# Mutating a minibinder against nucleoid-associated protein E3J47_06365

The target is nucleoid-associated protein E3J47_06365, from Bacteria candidate phyla.

Target sequence: MVRKLGEGIKRQEERVKNIMREAQKLQAKLLEELRKVKVEGSAGGGMVRIEMDGEQTVISVKIEPQILEDKDISMLEDLILAAFNDAKKKVTEETQESFKSITGFSIPT

Starting binder sequence: SLVYSLINKYGAGGNGPPAKEEVKEIIKQLPDLSPEERKALIKQLKDMNEKLLGKDFPELKDLYDKGIDEIEKRANEIIDAQN

All structures and mutation effects here come from computation, and none from experiment.

## Round 1: I to T at position 71

With I to T at position 71 in place, the binder is predicted to fall far short of the starting design. Binder I71, on helix 4, rests against F105 in a target loop, whereas the mutant has no reliable bound structure. Threonine keeps the branched shape but is smaller and polar, so it probably offers the ring too little hydrophobic surface. The mutation is dropped.

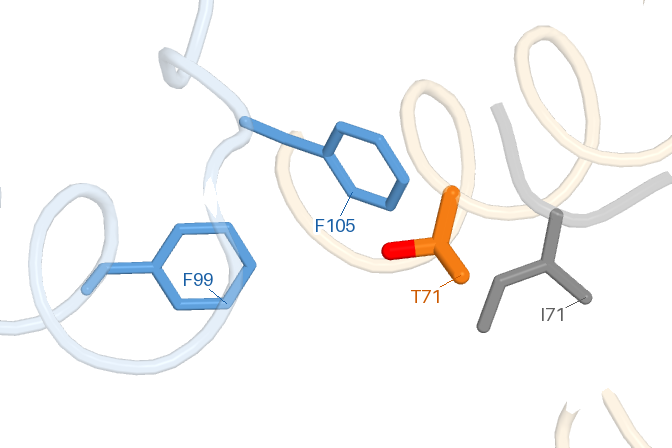
I to T at position 71 near target F99 and F105, with the old side chain gray, the new one orange and target residues blue. Here and below, any dashes link polar atoms that lie close in one sampled model; the discussion ignores those that don't recur across predictions.

## Round 2: P to V at position 17, M to Q at position 48

Grafting P to V at position 17 and M to Q at position 48 onto the starting design greatly loosens its predicted grip. Binder P17, in a loop, hydrogen-bonds through its backbone to target K29, and binder M48, on helix 3, lies against target Q24 and Q27. The mutant's placement is uncertain. A floppier loop or a more polar side chain at 48 could be responsible, and neither mutation is kept.

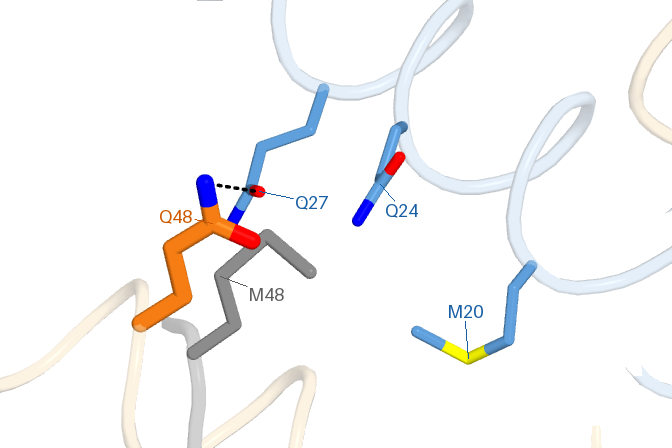
M to Q at position 48, with target M20, Q24 and Q27.

## Round 3: I to W at position 7, L to W at position 41, N to Q at position 49

Probably, I to W at position 7, L to W at position 41 and N to Q at position 49 leave the binder holding on far less tightly, as modelled. Binder I7, on helix 1, meets target L31 and R35. On helix 3, binder L41 touches target I19 and M20, and binder N49 hydrogen-bonds to target Q27. All the replacements are larger, which suggests crowding, but no dependable complex emerges to show where. The starting design stays.

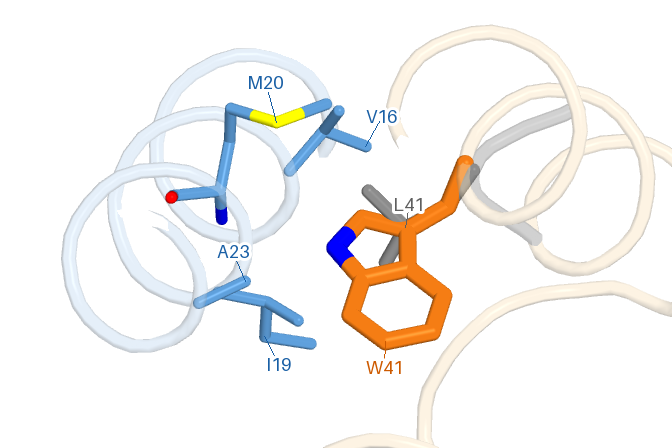
L to W at position 41, with target V16, I19, M20 and A23.

## Round 4: I to V at position 26, F to Y at position 57

With I to V at position 26 and F to Y at position 57, the binder is predicted to underperform the starting design. Binder I26, on helix 2, contacts target E22 and A23, while binder F57, in a loop, leans on target E55. Valine removes a carbon and tyrosine adds a hydroxyl. The new contacts are unresolved, so either could matter, and both are discarded.

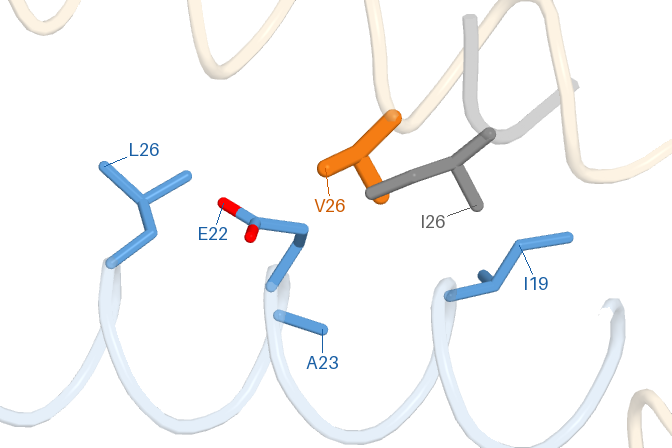
I to V at position 26, with target I19, E22, A23 and L26.

## Round 5: L to M at position 6, G to L at position 11, L to K at position 45

Adding L to M at position 6, G to L at position 11 and L to K at position 45 sharply weakens the starting design's computed hold. On helix 1, binder L6 only grazes target Q27 and A28, and binder G11 has no lasting contact. Binder L45, on helix 3, sits against target M20 and A23. Burying a lysine charge there is a plausible cost, but it is not tested alone, and the mutant cannot be placed with confidence. All three are dropped.

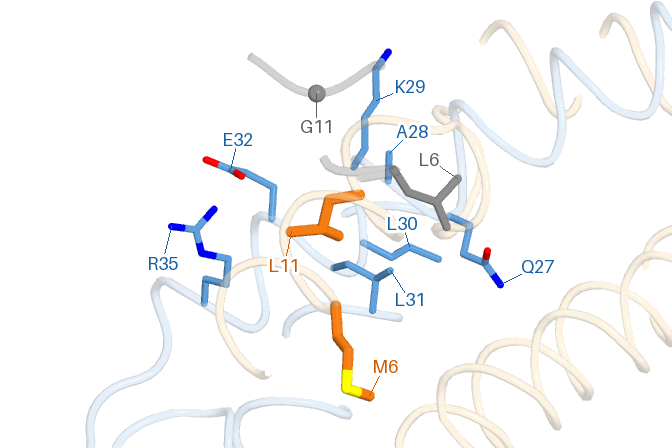
G to L at position 11 and L to M at position 6, laid onto the earlier design's pose, near target Q27, A28, L31 and E32.

## Round 6: I to K at position 26

I to K at position 26 likely leaves the binder far weaker in predicted binding than the starting design. Lysine might seem a partner for target E22, but binder I26 also covers the nonpolar target A23. No trustworthy arrangement is found for the mutant, suggesting that hydrophobic cover matters more here than a possible salt bridge. Isoleucine stays.

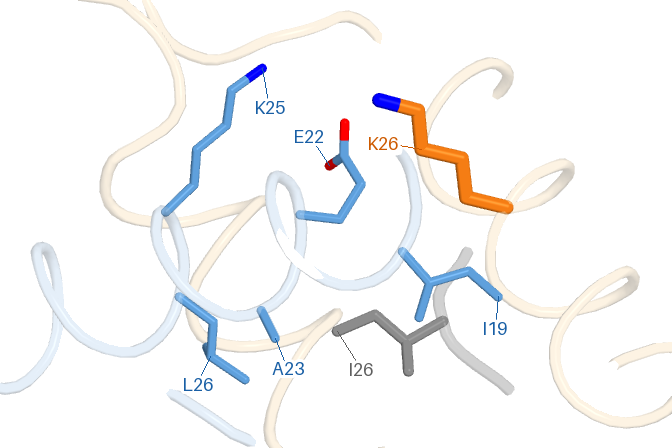
I to K at position 26, laid onto the earlier design's pose, near target I19, E22, A23 and L26.

## Round 7: I to Y at position 26

Carrying I to Y at position 26, the binder is expected to trail the starting design by a wide margin. The fit against target E22 and A23 again gives way to an uncertain complex. Tyrosine is uncharged, so its bulk, flat shape or hydroxyl may be the obstacle. The site seems to prefer a compact aliphatic residue, and isoleucine is retained.

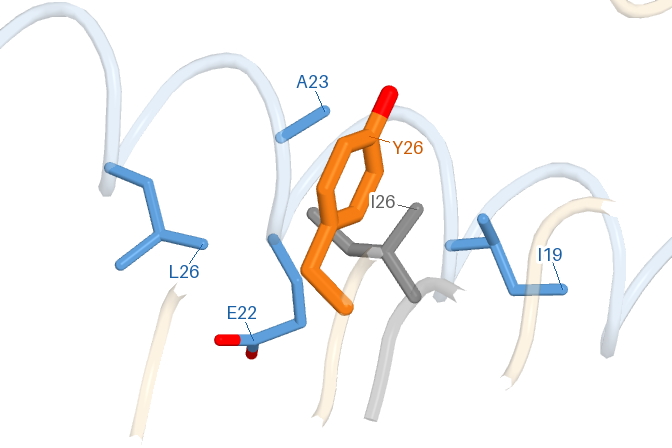
I to Y at position 26, with target I19, E22, A23 and L26.

## Round 8: L to P at position 60, L to K at position 63

Grafting L to P at position 60 and L to K at position 63 onto the starting design severely loosens its modelled grip. On helix 4, binder L60 brushes target L34 and T95, and binder L63 nestles against target F99 and I107. Proline can break a helix, and lysine brings charge to a greasy patch. Either could explain why the mutant finds no clear position, and neither is kept.

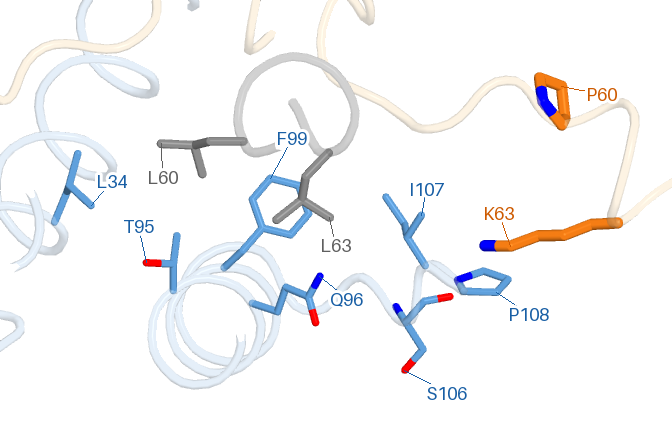
L to K at position 63 and L to P at position 60, laid onto the earlier design's pose, near target L34, T95, F99 and I107.

## Round 9: F to G at position 57

Probably, F to G at position 57 leaves the binder less tightly bound than the starting design, by prediction. Glycine deletes the ring that meets target E55 and may make the binder's loop more mobile. The mutant complex is too uncertain to separate these effects, and the mutation is set aside.

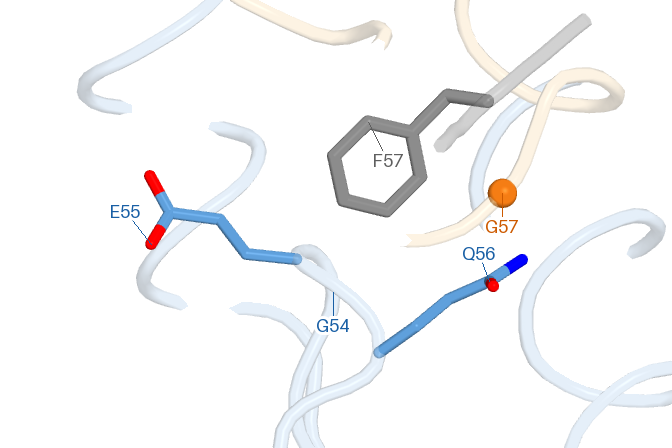
F to G at position 57, with target G54, E55 and Q56.

## Round 10: L to K at position 63

With L to K at position 63 alone, the binder is computed to perform far below the starting design. Leucine's contacts with target F99 and I107 give way to no convincing bound structure, presumably because a charge is costly beside them. Lysine is thus enough for a large loss, which leaves the effect of the round 8 proline unknown. The starting design remains the best design so far.

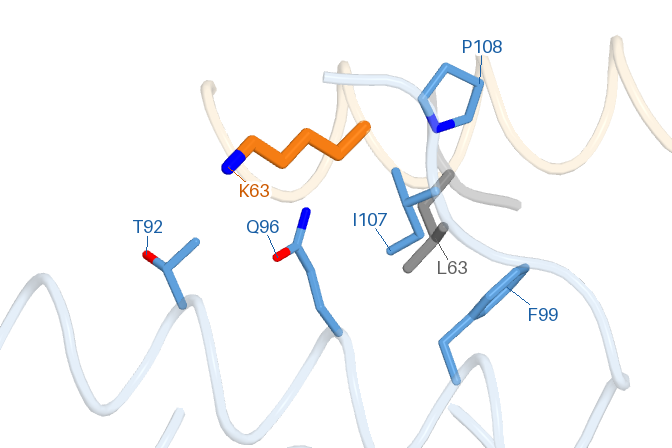
L to K at position 63, with target Q96, F99 and I107.

## Round 11: E to L at position 22, E to D at position 70

Grafting E to L at position 22 and E to D at position 70 onto the best design so far improves its predicted grip. Binder E22, on helix 2, forms a salt bridge with target K29 but lies near the like charge of target E22. Leucine gives up both interactions and settles against target K25 and L26, plausibly trading repulsion for hydrophobic contact.

On helix 4, binder D70 keeps glutamate's contact with target F105, and also touches target S106 and hydrogen-bonds to its backbone. Nearby, binder R74 exchanges its contact with target F105 for a hydrogen bond to the backbone of target G104. Neither mutation can be credited alone, and both are carried forward.

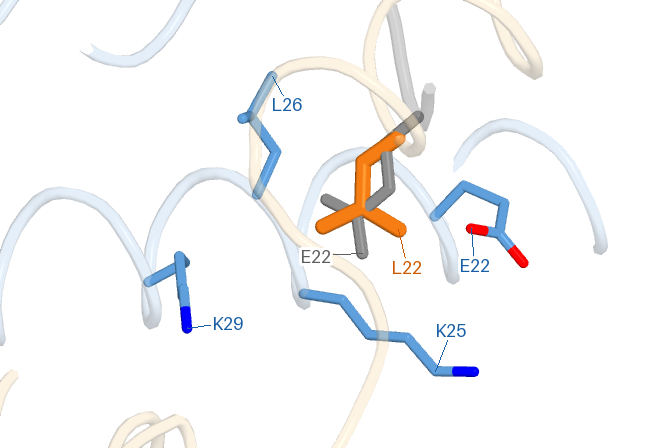
E to L at position 22, with target E22, K25, L26 and K29.

## Round 12: Y to S at position 10, K to V at position 20, E to Y at position 37

Y to S at position 10, K to V at position 20 and E to Y at position 37 probably leave predicted binding much weaker than in the best design so far. Binder Y10, on helix 1, touches target Q24 and K25 and hydrogen-bonds to the former. Binder K20, on helix 2, lies along target I102 and T103, and binder E37, on helix 3, meets target Q12. Serine and valine may lack the reach, or tyrosine may not fit, but no reliable structure settles this. None is kept.

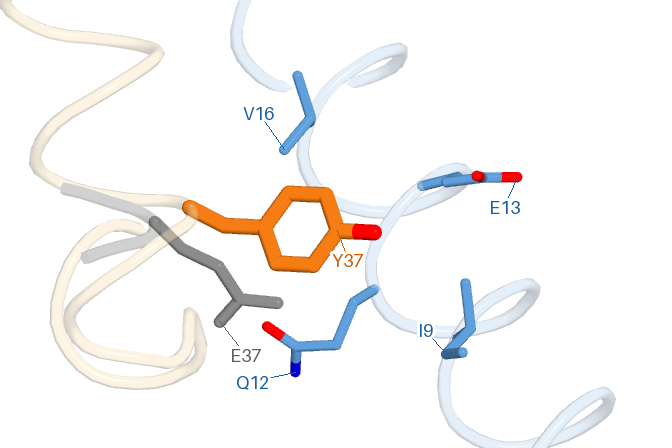
E to Y at position 37, with target I9, Q12, E13 and V16.

## Round 13: F to M at position 57

With F to M at position 57 in place, the binder is predicted to outperform the best design so far. Methionine preserves the loop's contact with target E55 and also reaches target L34. Its flexible, nonpolar chain may follow this surface better than a rigid ring, while supplying the bulk that glycine lacks. The mutation is carried forward.

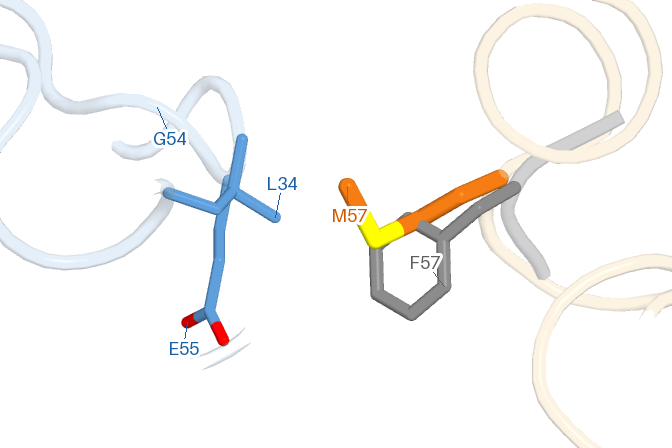
F to M at position 57, with target L34, G54 and E55.

## Round 14: G to Y at position 16, V to F at position 23

Adding G to Y at position 16 and V to F at position 23 to the best design so far greatly loosens its computed grip. Binder G16, in a loop, skims target K29, while binder V23, on helix 2, fits against target L26 and F105. The mutant's binding mode is unclear. Phenylalanine may overfill the site, or the loop may need glycine's backbone freedom. Both mutations are dropped.

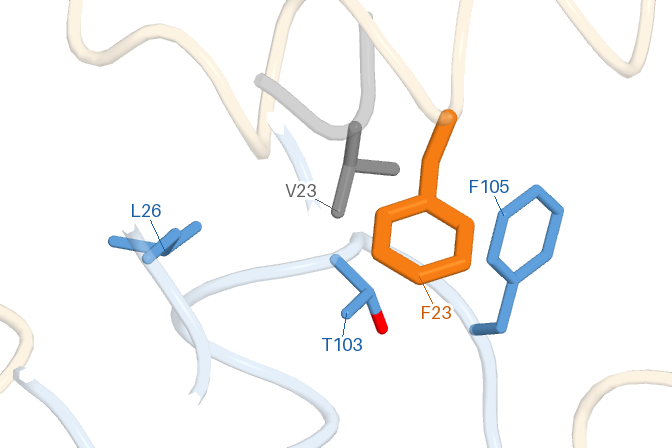
V to F at position 23, with target L26, T103 and F105.

## Round 15: G to A at position 11

Probably, G to A at position 11 leaves the binder attached less tightly than the best design so far, as modelled. Glycine lightly touches target A28 and E32, and alanine keeps only the faint E32 contact. Binder L6 loses target Q24, while binder L41 gains target M20. These small shifts do not clearly explain the loss. The mutation is not kept.

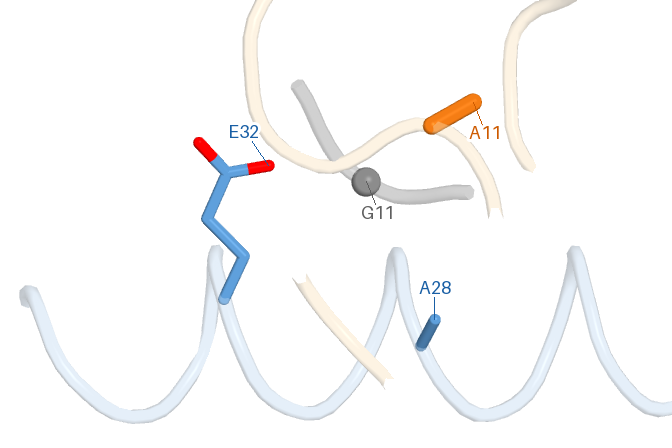
G to A at position 11, with target A28 and E32.

## Round 16: L to Y at position 6, G to A at position 11, L to I at position 60

With L to Y at position 6, G to A at position 11 and L to I at position 60, the binder is predicted to outperform the best design so far. Binder Y6 keeps leucine's contacts with target Q24, Q27 and A28, extends to target L31 and hydrogen-bonds to target Q27. Binder A11 now sits against target A28, and binder I60 adds target T95 to the existing contact with target L34.

Elsewhere, binder E37 gains a hydrogen bond to target Q12, while binder D70 loses its bond to target S106. Since alanine alone is unfavorable, the gain presumably comes from one or both of its companions, or from the combination. All three are carried forward.

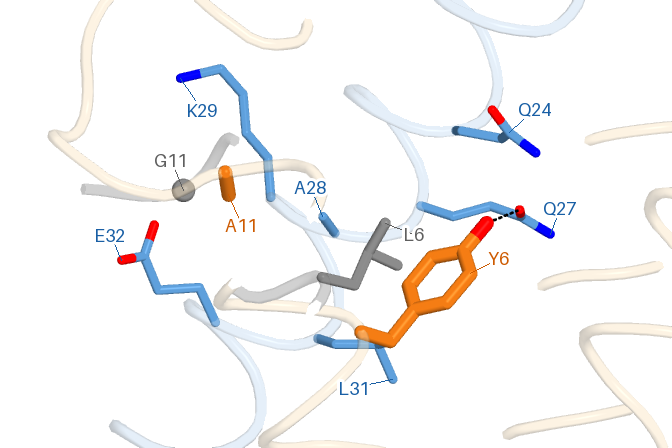
L to Y at position 6 and G to A at position 11, with target Q24, Q27, A28, L31 and E32.

## Round 17: Y to W at position 6

Grafting Y to W at position 6 onto the best design so far leaves its predicted grip about unchanged. Tryptophan covers the same target Q24, Q27, A28 and L31, and hydrogen-bonds to the backbone of target Q24 instead of to Q27. Binder D70 also regains its bond to target S106. Either aromatic hydrogen-bond donor appears to suit this partly polar surface, and tyrosine stays.

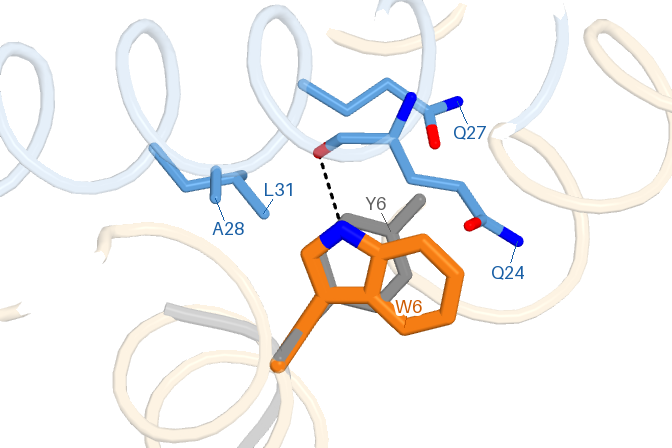
Y to W at position 6, with target Q24, Q27, A28 and L31.

## The final design

The best design overall comes from round 16 and is predicted to bind far better than the start. Its new residues are Y6, A11, L22, M57, I60 and D70.

Final binder sequence: SLVYSYINKYAAGGNGPPAKELVKEIIKQLPDLSPEERKALIKQLKDMNEKLLGKDMPEIKDLYDKGIDDIEKRANEIIDAQN

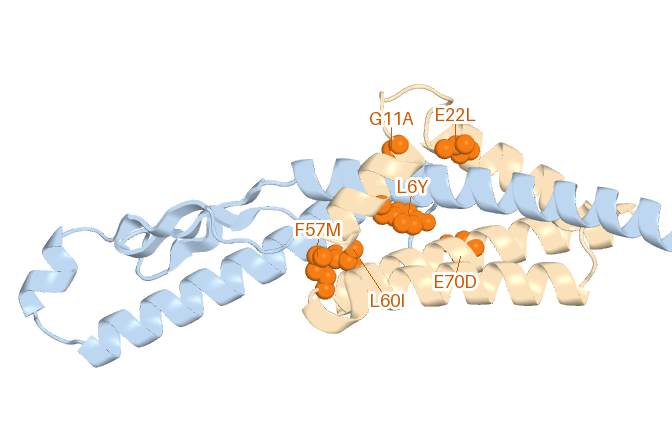
The final complex, with the target pale blue, the binder pale orange and the side chains that differ from the start as orange spheres.

## What this target wants from a binder

The predictions favor well-fitted nonpolar side chains along the target's helices and the loop around its F105. Single mutations give the clearest evidence: binder I26 against target E22, A23 and L26, binder L63 against target F99, binder I71 against target F105, and a flexible binder M57 reaching target L34 and E55.

With support from combined mutations, they also favor a hydrogen-bonding aromatic at binder position 6, leucine at 22 instead of an acid near target E22, and isoleucine at 60. Binder A11 and D70 belong to favorable combinations, though alanine alone is a setback. The binder's aliphatic I7, V23, L41 and L45 extend the interface, and its E37 and N49 hydrogen-bond to target Q12 and Q27, but none of these is tested alone.

The predictions disfavor lysine at binder positions 26 and 63, tyrosine at 26, threonine at 71 and glycine at 57. More tentatively, they argue against large aromatics at 7, 23 and 41, charge at 45 and proline within helix 4.